# Designing a minibinder against a bacterial TNase-like protein

The surface our binder covers belongs to a bacterial TNase-like domain-containing protein. It combines loops and helices, with prolines, aromatic rings and other nonpolar side chains lying among several lysines.

Target sequence: MTRVTDGDTIQVKAGGTKTTVRLVGIDAPEVSRSKNQPGQPFGKAATKYLAALVLNKTVAIKSYGPDRYGRTLAEVVLDNRIVNIEMIQAGLSEGYRGKPASGLDMAPYRKAEEEAKAAKRGMWVLGEKYVSPRDWRRMKDQLTPDSLHTTGFERF

Starting binder, 91 residues: LIKKLIEQYAAMIEAAKKLSKDPKNRKIFDEFFKENPKAKKVYDRYFSRGKDYEKYKEELSKEFKKTKKTKFISDEFDEFDLLLAKVGLAQ

Modelled complex:
């Protein structure tokens, strides 16, 4: 069984154990976690698209270790397809802009992003008005200095 | 943050207007609107009241000031961004 939390996070169950998987190599538009802080455009679309790909499916997990929150960084594989790359191909995630996970080949991720941009898929219709999820998170931090005392937990 | 959200929604409306001019995409729009009437209300609201990005941005700014509830406005666009994602996948 899988549960989709947002466009780059799922929960999988194997043998009665639930594991939270963060899709490695991608960064999806943010979804709302607060009544006063909206999510990004395409955040729910990315969530729904990922759910359509993996919900109630048996997937293979290729792990790249934990992140700083204890989530499993992984490629999610279904029928010889890398779901992480499919999210980028659809224009519903960008390639992760930070340091890539050790051992991850980012070349196919970068290629998929360029193809999605050229086709103006999903969020790439925004053109110069596009705001990356990373920049969106930074703007939230700047606009809520009082919340900095409780932050870190909600950062990627 | 709100300013950037308004700019992105205005850009989404403008993109939808440009995409709807292609008859192939228009069929996708029409079929989506049959199943997603909230998306059609957003489309009709802004297309009938504006001609370009700046007018859409102006109308959105008024709605945000009137409601003061960013989640309320973002919920209206949830179906609309699905429409644009679907059109993009058909390209």
């Amino acid at each position: 069984m899988t549960r989709v939390t947002d466009g780059d996070t799922i929960q999988v169950k194997a043998g009665g154990t639930k594991t939270t998987v963060r899709l490695v190599g991608i960064d999806a538009p943010e979804v709302s976690r607060s009544k006063n802080q909206p999510g990004q455009p395409f955040g729910k679309a990315a969530t729904k698209y990922l759910a359509a790909l993996v919900l109630n499916k048996t997937v293979a997990i290729k792990s790249y270790g934990p992140d700083r929150y204890g989530r499993t960084l992984a490629e999610v594989v279904l029928d010889n397809r890398i779901v992480n790359i499919e999210m980028i191909q659809a224009g519903l995630s960008e390639g992760y802009r930070g340091k890539p996970a050790s051992g991850l080949d980012m070349a196919p991720y970068r290629k998929a992003e360029e193809e999605a941009k050229a086709a103006k898929r999903g969020m790439w219709v925004l053109g110069e008005k596009y705001v990356s999820p990373r920049d969106w998170r930074r703007m939230k931090d700047q606009l809520t200095p009082d919340s900095l005392h409780t932050t870190g937990f909600e950062r990627f | 943050l709100i300013k950037k959200l308004i700019e992105q929604y205005a850009a989404m409306i403008e993109a939808a207007k440009k995409l709807s001019k292609d008859p192939k995409n228009r069929k996708i729009f029409d079929e989506f609107f049959k199943e997603n009437p909230k998306a059609k209300k957003v489309y009709d609201r802004y297309f009938s009241r504006g001609k370009d990005y700046e007018k859409y941005k102006e109308e959105l700014s008024k709605e945000f000031k009137k409601t003061k509830k960013t989640k309320f406005i973002s919920d209206e666009f949830d179906e609309f961004d699905l429409l644009l994602a679907k059109v993009g996948l058909a390209q």

The binder meets this surface mainly through its first and fifth helices. Each candidate makes one or two swaps in the current lead, the best binder so far, and is compared with it. All structures and binding effects here are computed predictions, and none is a measurement.

## The first helix and the nearby target loops

We begin with Q8M. Binder Q8, in the first helix, rests against target P41, L126 and V131. Predicted binding holds steady. Methionine keeps all three neighbors and also reaches target W136. A flexible nonpolar chain seems to suit the site, but brings no clear advantage, so the starting design remains the current lead.

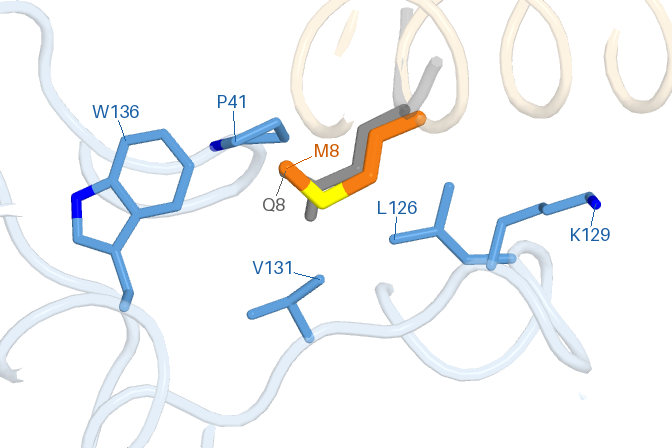
Q8M near target P41, L126, V131 and W136, with the old side chain gray, the new one orange and target residues blue. Dashes in these pictures mark polar contacts in a single prediction; the discussion ignores those that don't recur across predictions.

The next candidate pairs K4Y with Q8Y. Binder K4 lies against target M139, and Q8 has the three neighbors just described. The modelled interface is worse than the current lead's. Y4 still meets M139, while Y8 adds target K129 and Y130 and a hydrogen bond to the V131 backbone. Extra contacts do not ensure a gain: the rigid rings may fit awkwardly, though we cannot blame either one alone.

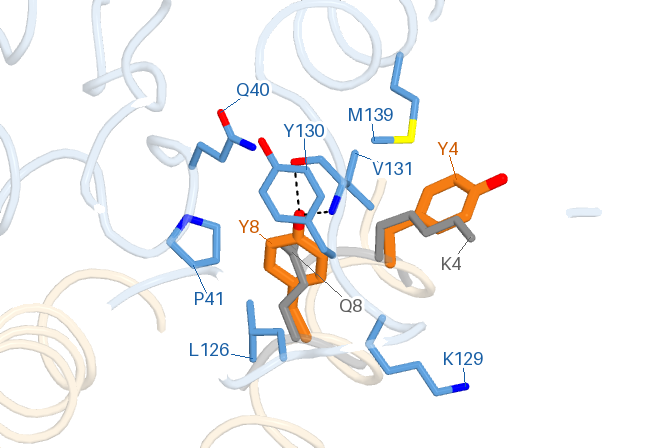
Q8Y and K4Y with target P41, L126, K129, Y130, V131 and M139.

## Both helices and their target neighbors

D81Y changes a fifth-helix aspartate that touches target F42 and hydrogen-bonds to its backbone. Carrying this swap, the predicted complex is less stable. Tyrosine touches target P41 and F42 but lacks the hydrogen bond, and binder M12 loses target F42 and L126. The ring probably crowds a spot that both helices share.

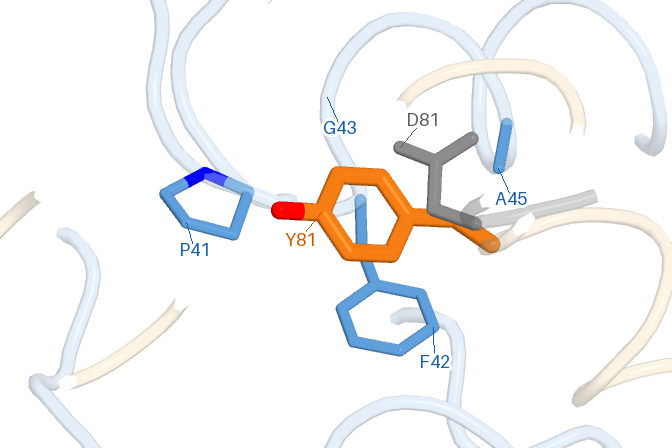
D81Y beside target P41, F42 and A45.

Q8M returns, now with Y53F, which alters a fourth-helix tyrosine lying against target K129. In this variant, recognition of the target is predicted to stay intact. M8 again reaches target W136, and F53 keeps K129, suggesting that the tyrosine hydroxyl contributes little. Neither swap is kept.

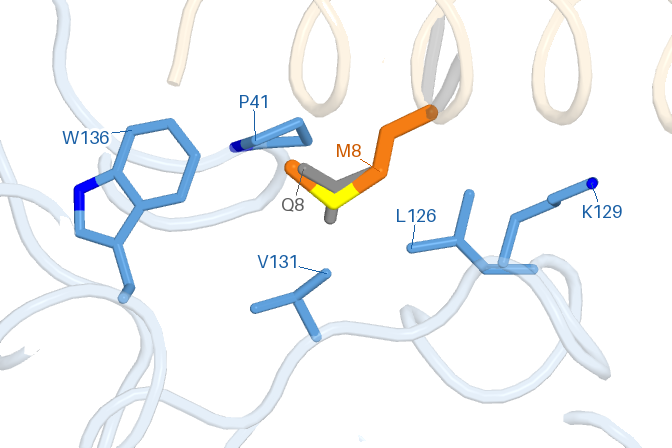
Q8M among target P41, L126, K129, V131 and W136.

K4L replaces the binder lysine that rests on target M139. The computed effect on binding is neutral. Leucine keeps that contact, while binder Q8 slips off target L126. Lysine's hydrocarbon stem probably serves this methionine about as well as leucine does, and K4 stays.

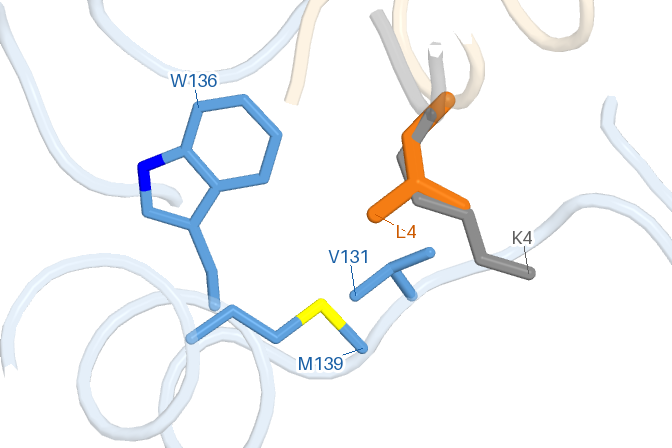
K4L with target V131, W136 and M139.

## Along the fifth helix

G88S adds a side chain where the binder only grazes target R121. With it, the binder is expected to track the current lead closely. Serine settles against R121 and hydrogen-bonds to the backbone of target G122. A small polar group evidently fits, but the bond may merely replace one to water. The swap is set aside.

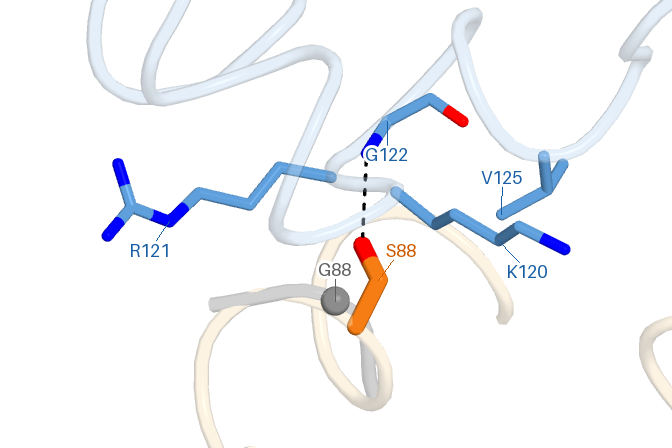
G88S near target K120, R121, G122 and V125.

D78Y replaces a binder aspartate that touches target K44 and forms a salt bridge with it. Predicted binding is about unchanged. Tyrosine finds no lasting partner, and binder Q8 loses target L126. The salt bridge thus looks dispensable, perhaps because binder D75 also pairs with K44. The current lead stands.

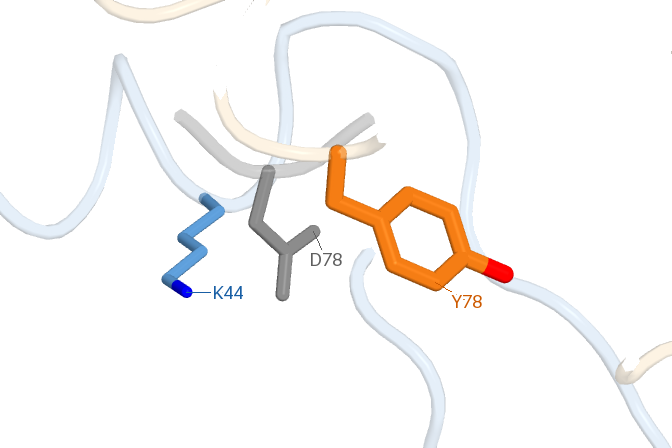
D78Y and target K44.

Next come L5F and D78E together. Binder L5, in the first helix, touches target P38, P41 and W136, while D78 pairs with target K44. The modelled interface is about as good as the current lead's. F5 gives up P41, and E78 touches K44 without a salt bridge. Binder D81 gains target A45, and M12 loses target L126. These shifts may be minor or may cancel, and neither swap is adopted.

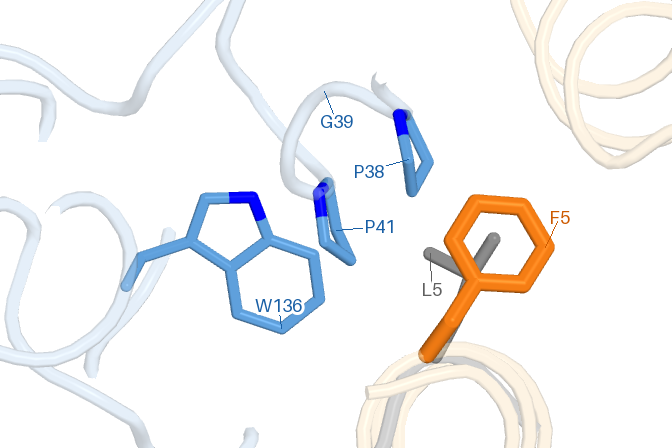
L5F with target P38, G39, P41 and W136.

Another candidate combines L84G with G88S. Binder L84 lies against target F42, and G88 skims target R121. The computed complex appears less stable. G84 has no steady contact, S88 touches R121 without its earlier hydrogen bond, and binder M12 loses target L126. Since G88S alone is neutral, L84G is the likelier cause: glycine removes nonpolar cover from F42 and tends to loosen helices.

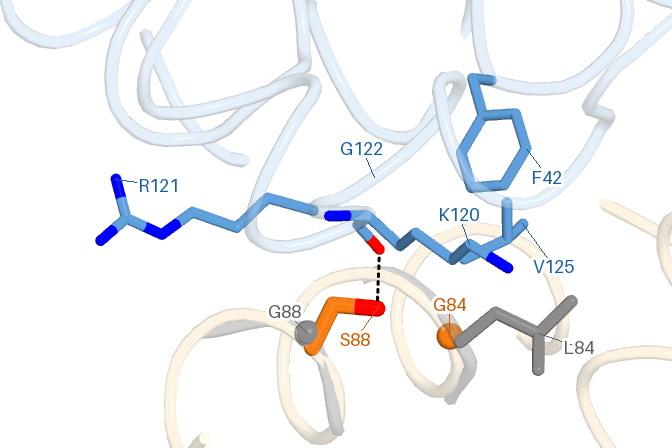
L84G and G88S with target F42, K120, R121, G122 and V125.

S74Q lengthens a fifth-helix residue that only brushes target P38. Recognition of the target is predicted to improve. Glutamine now rests on P38 while binder T70 leaves it, and binder A11 gains target L126. The longer chain plausibly covers the proline ring better. This candidate becomes the current lead.

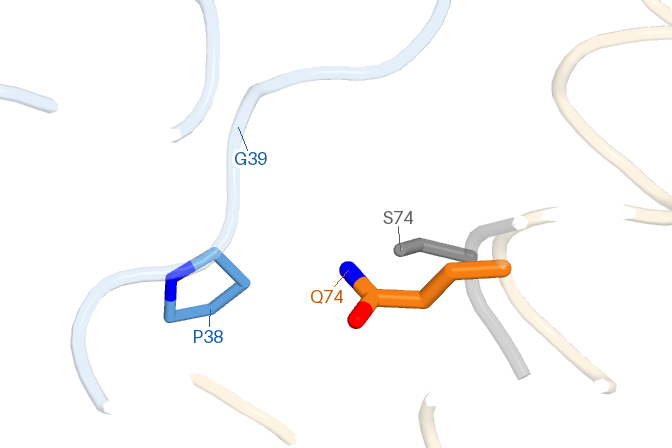
S74Q beside target P38 and G39.

On that background we examine D81A with L82E. Binder D81 touches target F42 and bonds to its backbone, while L82 touches target A45. The predicted effect on binding is positive, and both swaps carry forward. A81 stays on F42 without the hydrogen bond. E82 keeps A45 and adds a salt bridge to target K48, though binder Q8 loses target V131. The new charge pair could help, as could removing a carboxylate from beside a nonpolar ring, but this candidate cannot separate the two.

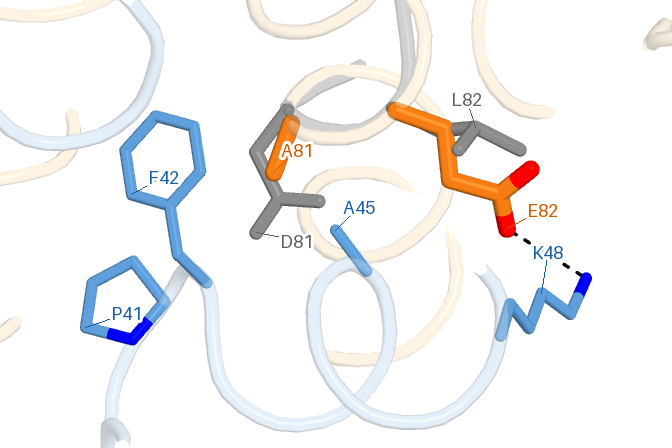
D81A and L82E with target P41, F42, A45 and K48.

## The margins and the center of the interface

I2Q and T70P alter the binder's first and fifth helices, at residues with no steady target contact in the current lead. With both included, the design is expected to outbind that lead, and it takes its place. Neither new residue holds a target contact, although binder Q8 regains target V131. The contacts do not really explain the gain; a subtle change in the binder's shape is possible.

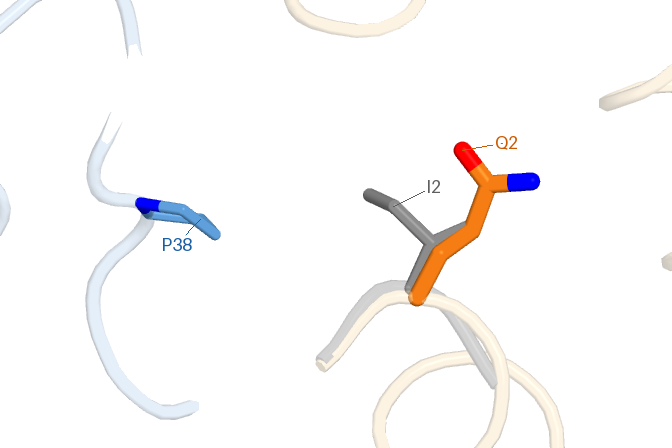
I2Q with target P38.

Y9V comes paired with G88Y. Binder Y9, in the first helix, rests on target P41, and G88 just reaches target R121. Predicted binding is far lower. V9 loses P41, while Y88 presses against target K120, R121 and V125. Binder E82 leaves target A45, as binder K71 and Q74 pick up contacts with target K35, P38 and G39. Lost cover on P41, a bulky ring shifting the fifth helix, or both could be responsible.

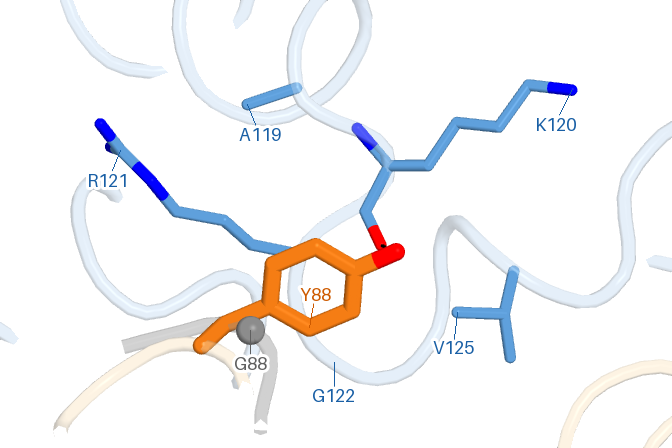
G88Y near target K120, R121, G122 and V125.

A81V enlarges the binder alanine that sits on target F42. The modelled interface is worse than the current lead's. Valine reaches target P41 as well as F42, but binder L84 loses F42. As with tyrosine here, added bulk seems to displace a neighbor from that ring. Valine is also less suited to a helix than alanine.

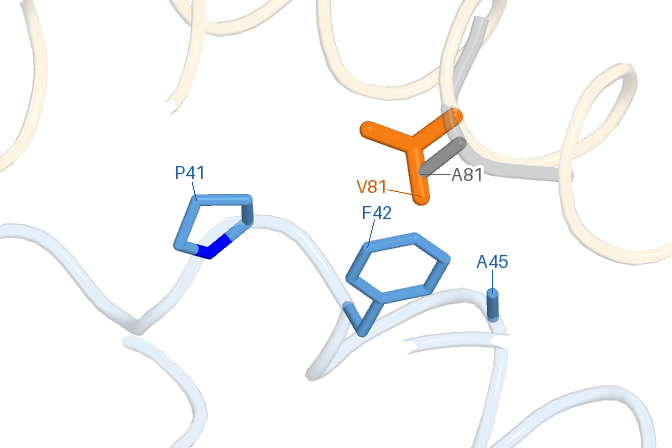
A81V beside target P41, F42 and A45.

K51L changes a binder loop residue with no steady target contact. The predicted complex is about as stable as the current lead's. Leucine makes no lasting contact either, which probably explains the indifference, although binder A85 gains target L92. The swap is not kept.

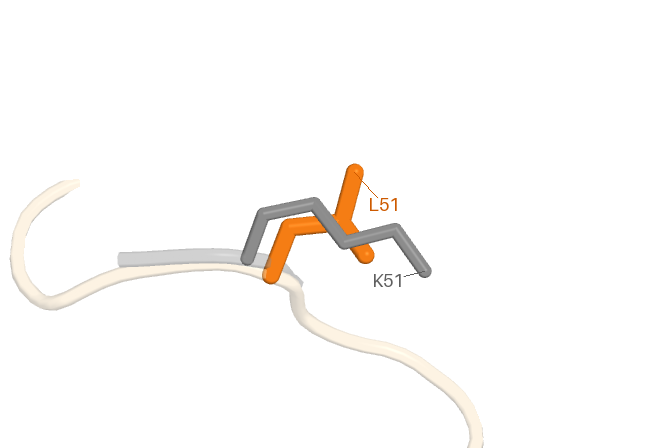
Close-up of K51L, with no target residue near enough to be drawn.

## What this target wants

The best design overall carries I2Q, T70P, S74Q, D81A and L82E. It is predicted to bind far better than the starting design, and its interface is modelled with confidence.

Final binder: LQKKLIEQYAAMIEAAKKLSKDPKNRKIFDEFFKENPKAKKVYDRYFSRGKDYEKYKEELSKEFKKTKKPKFIQDEFDEFAELLAKVGLAQ

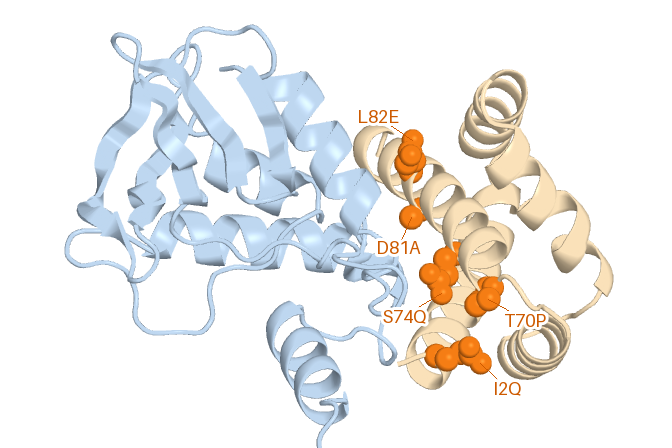
The whole final complex, with the target pale blue, the binder pale orange and side chains that differ from the start as orange spheres.

The predictions favor an interface built on nonpolar contact. Binder L1, L5, Q8, Y9 and M12 cover the patch formed by target P38, P41, F42, L126, V131 and W136, while L84 meets target F42 and L89 meets target Y49 and A90. L1, M12 and L89 are never swapped, so their importance is inferred from contacts alone.

Around this core, the models favor glutamine over serine at binder position 74, and a small alanine at 81 together with a glutamate at 82 facing target K48. Glutamine at 2 and proline at 70 are favored as a pair, for unclear reasons. Binder position 8 accepts glutamine or methionine, and positions 4, 51, 53 and 78 tolerate some variety.

The predictions argue against valine or tyrosine at binder position 81 and against stripping position 84 to glycine. They also disfavor tyrosines at both 4 and 8, and above all a shortened position 9 combined with a bulky 88. Bulk that adds contacts while displacing existing ones is a poor trade in these models.